# Side-chain changes in a minibinder against FlgN

The target is the FlgN protein from Sulfobacillus.

Target sequence: MNEFDALMHHLMTLETLTEQKIDAATSRDTSRLVQLLQEELDPLNYINQHLLDLATLSQAQRKIIGQHAMRWQERTQFLHDVLQTQLGYCDFVRMLMGDTRAQALNMDL

Starting binder: MSPHDELKRRVIELLGELKETDDIEEEEAIAAEAAELLEEVAAHLEMYLEALEKHPEHGPEDGRMILRAFYVLSKGSQNIEIRRLMKALKRADR

Folding the sequences together gives this model.
């Protein structure tokens, strides 16, 4: 597998895992969310270890990688919006149940 | 102020520093510090997972703590890695 194909494979894996995290977050499936964090470690390490290889690719190949990176960023932001909503729902339910320690998570990260 | 709030604040500062720097060595130092802070969040996530495994009847509280730790870890880690990838693409095009 050449370097472009390898980078694309791992980036597309990260996009797919992000979609699966969105689905799990929407259903509050915390076991699945944790499993998905473990599954993304290897693709993340590969991308991080091969950032310098981007200079060896053609400009057209970097453009394709850039388009997928932007898509990954957009879907990651949506995931974080879903998680913020789910945490707010949990805090609201705890308030209705009389838990005086219920506090909203600070979400401006 | 909770330990998570302190970690979140420092990760936000590091993301801001990452956005402003043009120096690869500074960028790598920022990423290394962020990784150390996010490892602390991951340790808390592991503690909540063990607690949920032993006491699944604690679901609402342990589930909320898992979601909080997952949110901080995912947002911090992924924002840093995405920004590093985007900066690396820009450098390769110069």
């Amino acid at each position: 597998m050449n370097e472009f194909d390898a980078l694309m494979h791992h980036l597309m894996t990260l996009e797919t895992l992000t979609e699966q995290k969105i689905d799990a977050a929407t259903s509050r499936d915390t076991s699945r969310l944790v499993q998905l964090l473990q599954e993304e470690l290897d693709p993340l390490n590969y991308i991080n270890q091969h950032l310098l290889d981007l200079a060896t690719l053609s400009q057209a190949q970097r453009k394709i990688i850039g388009q997928h990176a932007m898509r990954w960023q957009e879907r990651t932001q949506f995931l974080h919006d879903v998680l913020q909503t789910q945490l707010g729902y949990c805090d609201f339910v705890r308030m209705l149940m009389g838990d005086t320690r219920a506090q909203a998570l600070n979400m401006d990260l | 102020m909770s330990p998570h709030d302190e970690l979140k604040r420092r990760v936000i500062e590091l993301l801001g520093e990452l956005k402003e720097t043009d120096d690869i060595e500074e960028e790598e130092a920022i990423a290394a510090e962020a990784a150390e802070l996010l490892e602390e969040v991951a340790a808390h996530l592991e503690m909540y997972l063990e607690a949920l495994e032993k006491h699944p009847e604690h679901g609402p509280e342990d589930g909320r703590m898992i979601l909080r730790a997952f949110y901080v870890l995912s947002k911090g880690s992924q924002n840093i890695e995405i920004r590093r990838l985007m900066k690396a693409l820009k450098r390769a095009d110069r």

All structures and binding changes described here are computed by a model that assesses predicted interfaces; none is measured.

## Tyrosine in place of Leu67

Q: Leu67, on the binder's third helix, rests against target Thr30 and Leu87. What does tyrosine here do to the interaction?

A: It greatly loosens the predicted interaction. The design has no reliable pose, possibly because the ring is too bulky for this spot.

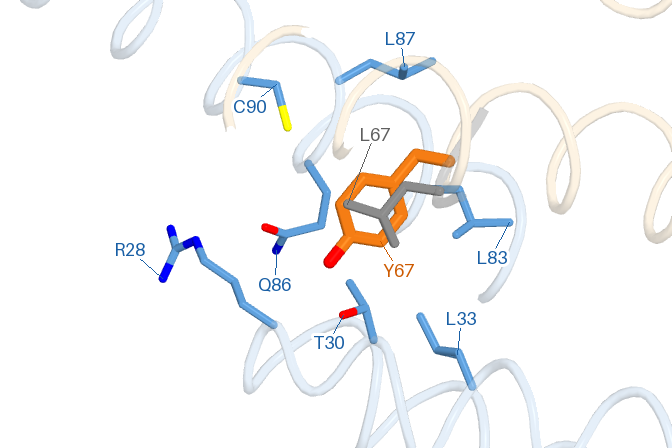
Tyrosine (orange) replaces Leu67 (gray) near target Thr30 and Leu87 (blue). Each close-up shows one of several predicted models, with close polar atoms joined by dashes; a bond that most other predictions lack is treated as absent in the text.

## Tryptophan in place of Leu89

Q: Binder Leu89 nestles among target Leu54, Arg62 and Ile65. What is the outcome with tryptophan?

A: A large reduction in predicted binding. The placement becomes uncertain, and the double ring probably overfills the space.

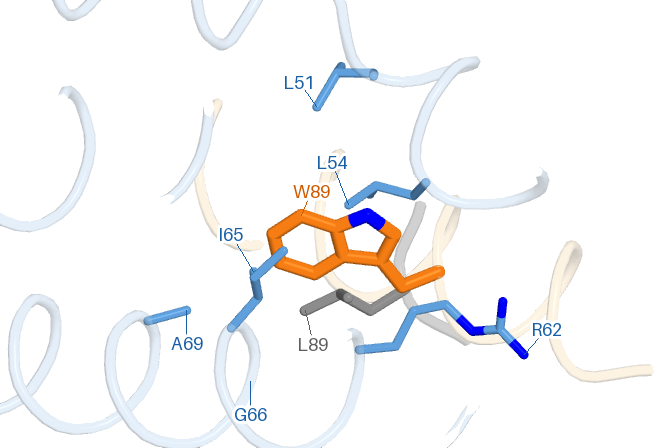
Tryptophan replaces Leu89, overlaid on the baseline pose near target Leu54, Arg62 and Ile65.

## Glutamate in place of Leu67, tyrosine in place of Leu85

Q: Binder Leu67 meets target Thr30 and Leu87, while Leu85 meets target Ile47, Leu51 and Ala69. Would glutamate and tyrosine, respectively, improve on the baseline?

A: No, a severe setback is predicted, with no dependable pose. Buried charge or crowding could be responsible, but the changes cannot be separated.

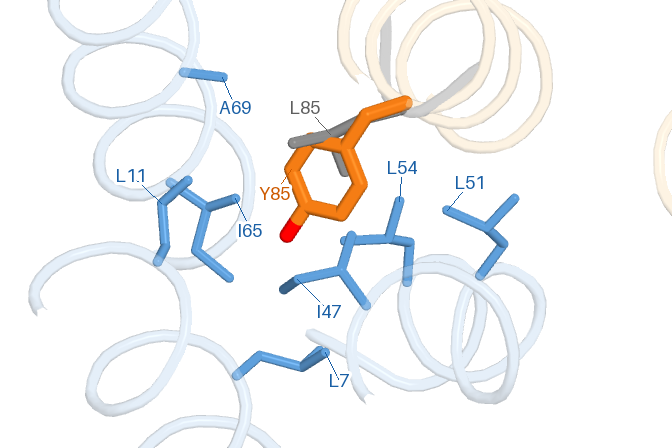
Tyrosine replaces Leu85 near target Ile47, Leu51 and Ala69.

## Tyrosine in place of Ala92

Q: Binder Ala92 touches target Leu54, Ala55 and Arg62, and its backbone hydrogen-bonds to that arginine. Is binding better or worse with tyrosine?

A: Worse, the model predicts. It settles on no clear pose, perhaps because there is too little room for a ring.

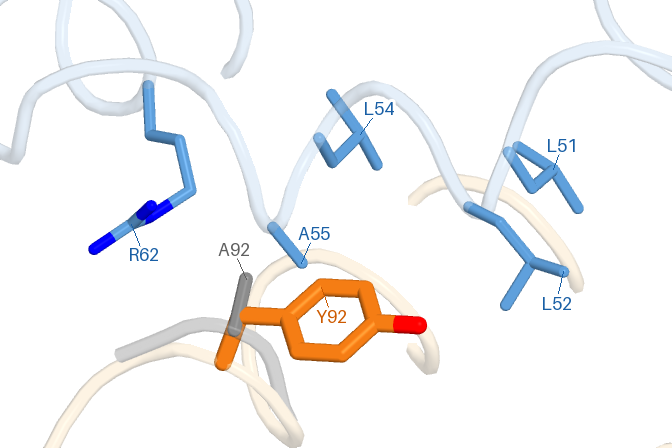
Tyrosine replaces Ala92 near target Leu54, Ala55 and Arg62.

## Arginine in place of Tyr71

Q: Binder Tyr71 lies across target His80, Leu83 and Leu87. Would arginine help or hurt?

A: It is predicted to hurt badly, leaving no trustworthy pose. A flexible, charged chain likely covers this largely nonpolar patch less well than a ring.

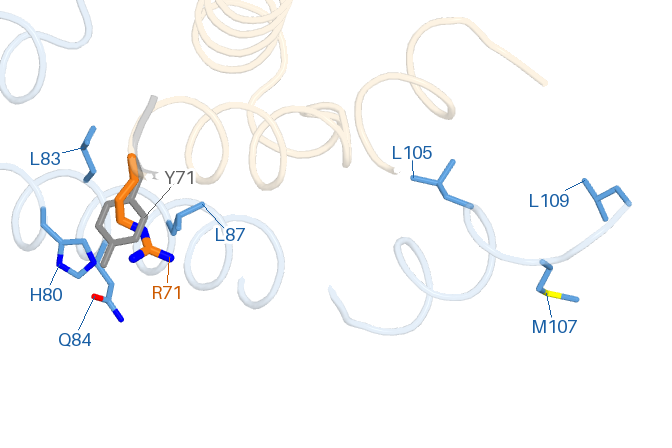
Arginine replaces Tyr71 near target His80, Leu83 and Leu87.

## Isoleucine in place of Val72

Q: Binder Val72 grazes target Leu109. What does isoleucine do to the interaction?

A: Nothing notable; the modelled interaction holds, and valine stays. Isoleucine finds no lasting contact, suggesting a peripheral position. Elsewhere, binder Glu46 and Glu81 gain hydrogen bonds to target Gln38 and Asn48, without evident benefit.

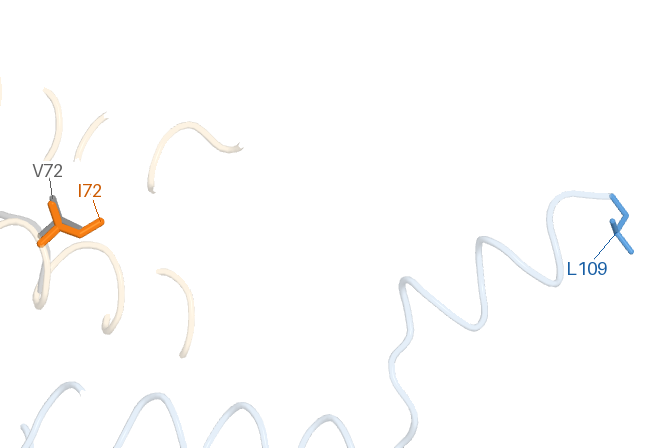
Isoleucine replaces Val72 near target Leu109.

## Lysine in place of Leu45, phenylalanine in place of Ala88

Q: Leu45, on the binder's second helix, brushes target Val34 and Leu37, and binder Ala88 sits against target Leu51. What comes of lysine and phenylalanine, respectively?

A: A steep drop in predicted binding, with the pose unresolved. Either charge beside nonpolar residues or added bulk could be the cause.

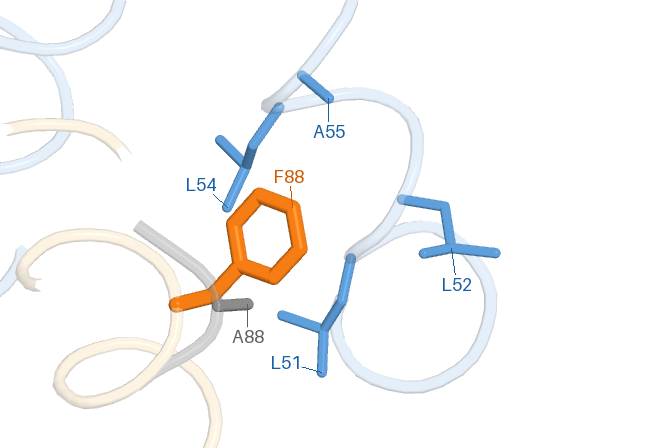
Phenylalanine replaces Ala88 near target Leu51 and Ala55.

## Arginine in place of Leu45

Q: Would changing only binder Leu45, at the fringe of target Val34 and Leu37, to arginine improve on the baseline?

A: No, it is a major predicted setback, with no convincing pose. Such light contacts hardly explain the loss, so leucine may help hold the binder's own helices together.

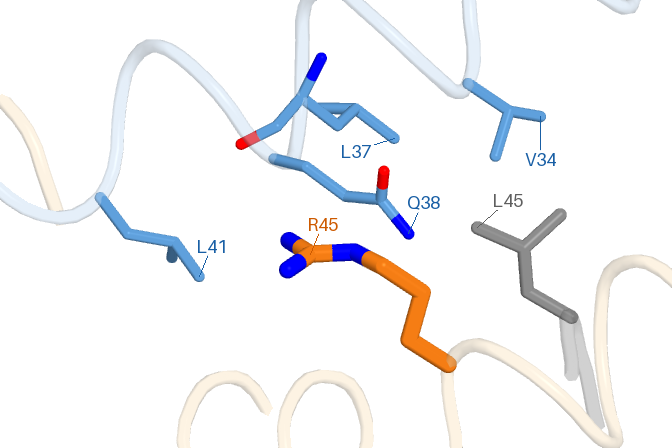
Arginine replaces Leu45, overlaid on the baseline pose near target Val34 and Leu37.

## Isoleucine in place of Asp62

Q: Asp62, on the binder's third helix, has no consistent target contact. Does isoleucine leave binding better or worse?

A: Better, by prediction, and this design replaces the start as the baseline. Isoleucine also stays off the target. Binder Gln78 gains a hydrogen bond to target Thr18, while binder Tyr71 loses contact with target Leu87. The benefit is presumably indirect, perhaps through a steadier helix.

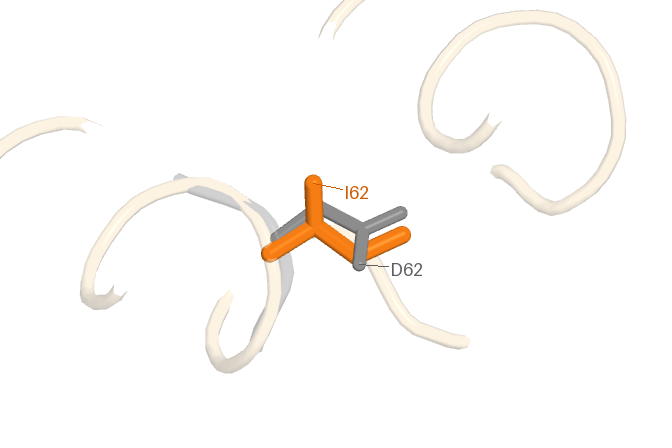
Isoleucine replaces Asp62, with no target residue near enough to show.

## Valine in place of Leu67

Q: Binder Leu67 spans target Thr30 and Leu87. Would valine help or hurt?

A: Hurt, according to the model. Valine keeps Leu87 but loses Thr30. Binder Tyr71 also parts from target Gln84, and binder Ser74 loses its hydrogen bond to target His80. With tyrosine also disfavored, the site seems to suit leucine's size and shape.

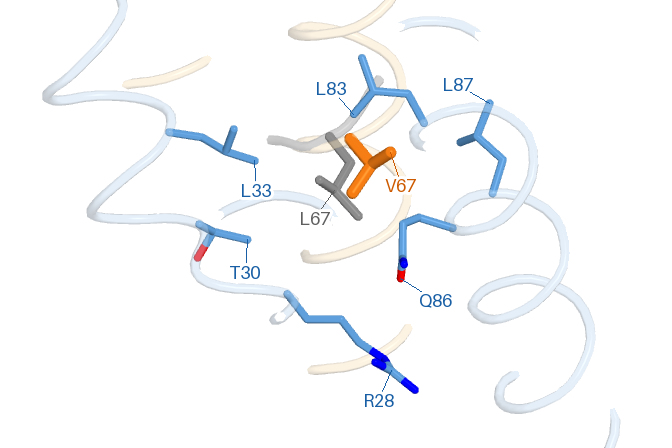
Valine replaces Leu67 near target Thr30 and Leu87.

## Phenylalanine in place of Arg83

Q: Arg83, on the binder's third helix, has no regular partner on the target. What does phenylalanine do to the interaction?

A: It tightens the predicted interaction greatly and joins the baseline. The ring only skims target Gln73. Binder Leu67 trades target Thr30 for Gln86, binder Ser74 gains a hydrogen bond to target Lys21, and binder Gln78 meets target Trp72. The helix may seat better overall, since the ring's own contact explains little.

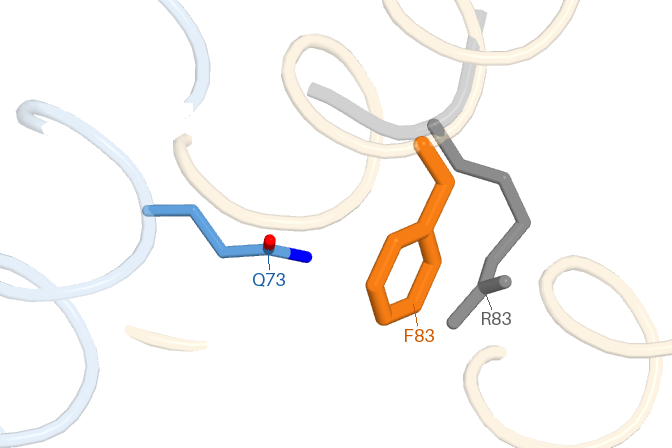
Phenylalanine replaces Arg83 near target Gln73.

## Aspartate in place of Arg68, isoleucine in place of Phe70

Q: Binder Arg68 just reaches target Leu87, while Phe70 presses on target Lys21, Leu33, Leu37 and Leu83. What is the outcome with aspartate and isoleucine, respectively?

A: A predicted improvement, and both are carried forward. Asp68 rests on target Leu87, Ile70 fits against target Leu33, Val34 and Leu37, and binder Ser74 settles against target His80. Isoleucine may suit that aliphatic patch, but neither change can be credited alone.

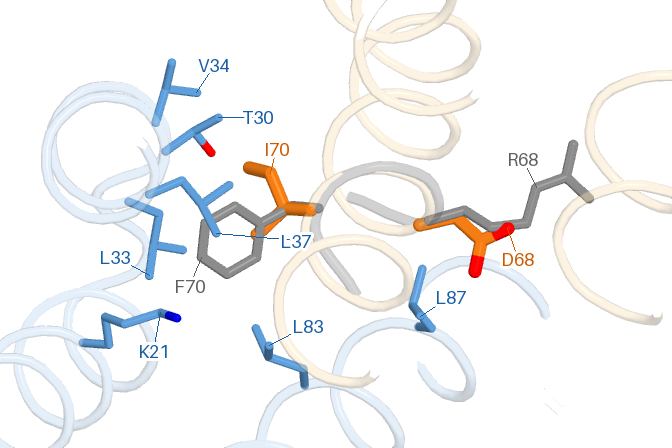
Aspartate replaces Arg68 and isoleucine replaces Phe70 near target Leu33, Val34, Leu37 and Leu87.

## Valine in place of Met86

Q: Binder Met86 lies along target Ala69, Met70 and Gln73. Would valine improve on the baseline?

A: No, the model sees a lateral move, so methionine stays. Valine loses those contacts, while binder Glu61 and Ile62 pick up target Leu105, which may compensate.

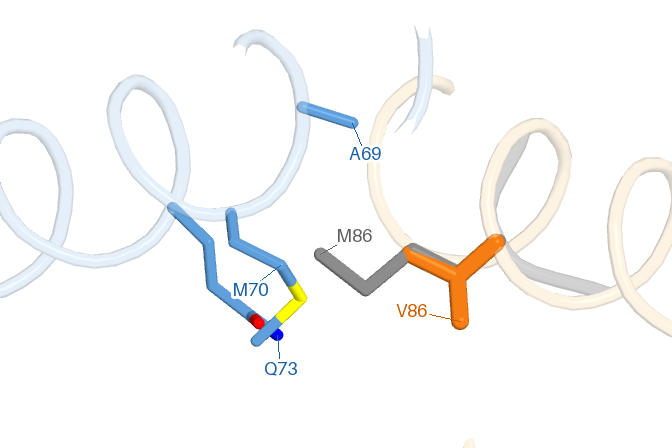
Valine replaces Met86 near target Ala69, Met70 and Gln73.

## Threonine in place of Ser74

Q: Binder Ser74 hydrogen-bonds to target Lys21 and His80 and leans on the histidine. Is threonine better or worse?

A: Neither; predicted binding is about equal, and serine stays. Threonine keeps only the Lys21 bond, suggesting that this position's link to His80 is dispensable.

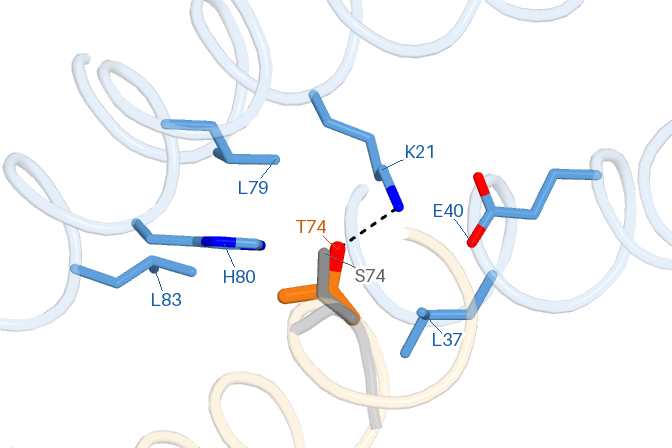
Threonine replaces Ser74 near target Lys21 and His80.

## Tyrosine in place of Ser77, serine in place of Gln78

Q: Binder Ser77 grazes target Glu40 and Leu44. Its neighbor Gln78 hydrogen-bonds to target Thr18, Lys21 and Thr76 and lies against Trp72 and Thr76. Would tyrosine and serine, respectively, help or hurt?

A: Neither, in the model, and the baseline stands. Tyr77 covers target Leu37, Leu41 and Leu44, Ser78 makes only faint contacts, and binder Ser74 eases off target His80. New nonpolar contact may offset the lost hydrogen bonds.

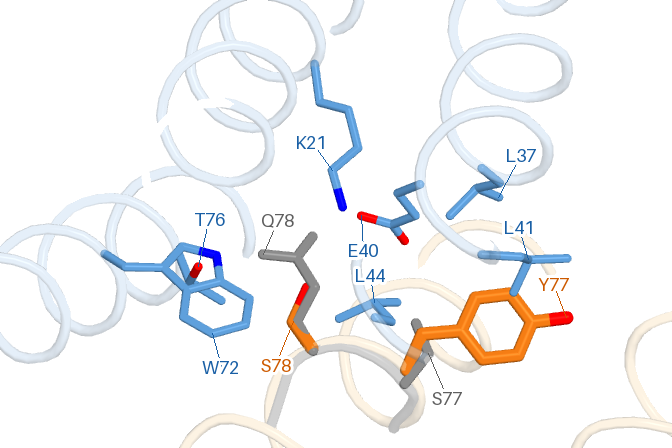
Tyrosine replaces Ser77 and serine replaces Gln78 near target Lys21, Leu41, Leu44 and Thr76.

## Leucine in place of Ile66, methionine in place of Lys75

Q: Binder Ile66 brushes target Thr30, and Lys75 meets target His80 through packing and a backbone hydrogen bond. What do leucine and methionine, respectively, do?

A: Little; the computed interaction holds, and neither is kept. Leu66 still brushes Thr30, and Met75 touches His80 without the bond. Binder Leu45 settles onto target Val34, while binder Ser74 packs less against His80. The replacements probably fill much the same space.

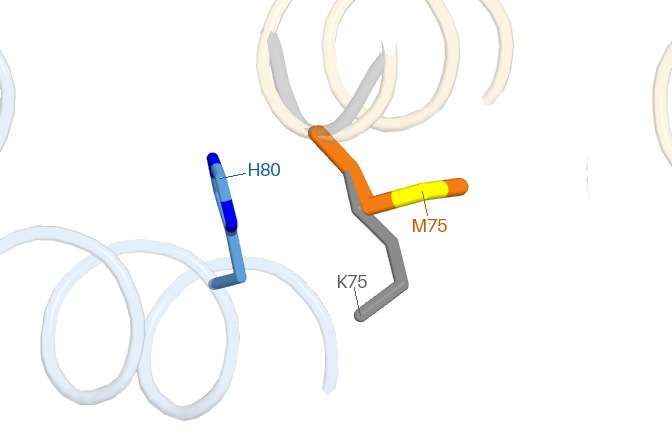
Methionine replaces Lys75 near target His80.

## Arginine in place of Asn79, valine in place of Ala92

Q: Binder Asn79 skims target Thr76 and His80, while Ala92 touches target Leu54, Ala55 and Arg62. What is the outcome with arginine and valine, respectively?

A: No meaningful predicted shift, so the baseline remains. Arg79 hydrogen-bonds to target Gln77, Val92 keeps target Ala55 and Arg62 but loses Leu54, and binder Ser74 again eases off target His80. Gains and losses may cancel.

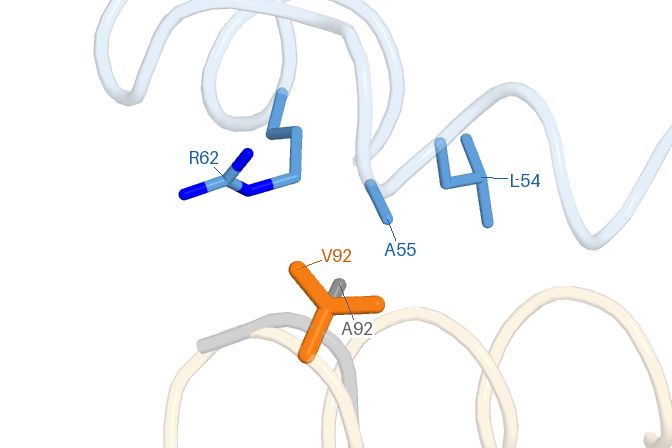
Valine replaces Ala92 near target Leu54, Ala55 and Arg62.

## Arginine in place of Asp93

Q: Binder Asp93 forms a salt bridge with target Arg62. Would arginine improve on the baseline?

A: No, predicted binding is about level, and aspartate stays. Arginine holds no stable contact, so this bridge near the binder's end probably contributes little.

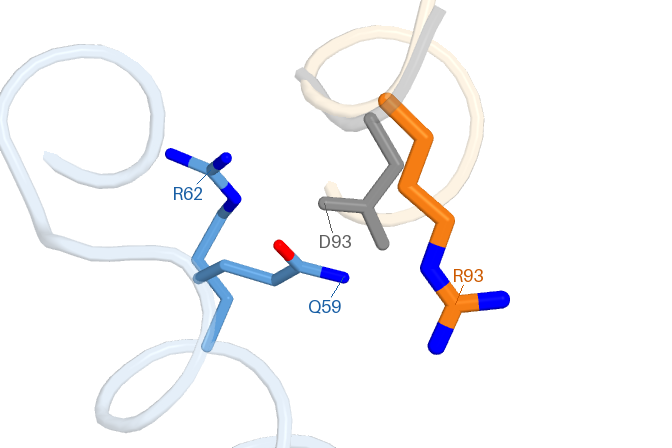
Arginine replaces Asp93 near target Gln59 and Arg62.

## The resulting design

The best design has isoleucine in place of Asp62, aspartate in place of Arg68, isoleucine in place of Phe70 and phenylalanine in place of Arg83. Its predicted binding is far better than the start's, and its interface is modelled with confidence.

Final sequence: MSPHDELKRRVIELLGELKETDDIEEEEAIAAEAAELLEEVAAHLEMYLEALEKHPEHGPEIGRMILDAIYVLSKGSQNIEIFRLMKALKRADR

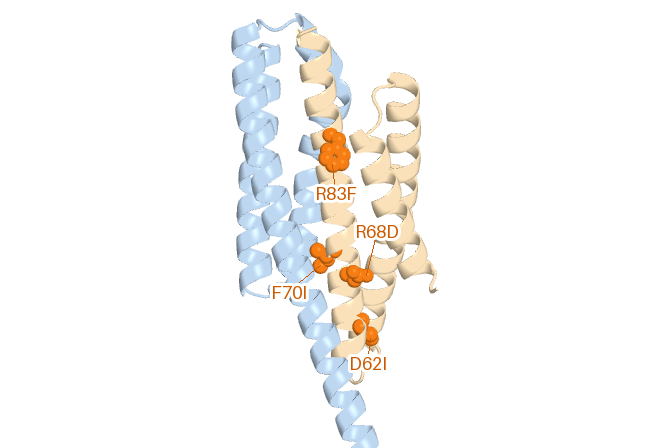
The final complex shows the target in pale blue and the binder in pale orange, with side chains that differ from the start as orange spheres.

## What FlgN wants from a binder

The predictions favor an interface carried by the binder's third helix, with closely fitted nonpolar side chains. Binder Leu67 and aromatic Tyr71 cover the area around target Leu87, and binder Ile70 and Leu73 meet target Leu37. Binder Leu85 and Leu89, with small Ala88 and Ala92, fit the patch around target Leu51 and Leu54.

Between these patches, polar binder residues Ser74 and Gln78 supply hydrogen bonds to target Thr18, Lys21, Thr76 and His80, though designs lacking some of these bonds fare about as well. Nonpolar residues are favored over the original charges at binder positions 62 and 83, apparently for indirect reasons.

The predictions argue against tyrosine or valine at binder position 67, large rings at 89 and 92, and arginine at 45 or 71. Rings at 85 and 88 are also suspect, although each appears only alongside another change.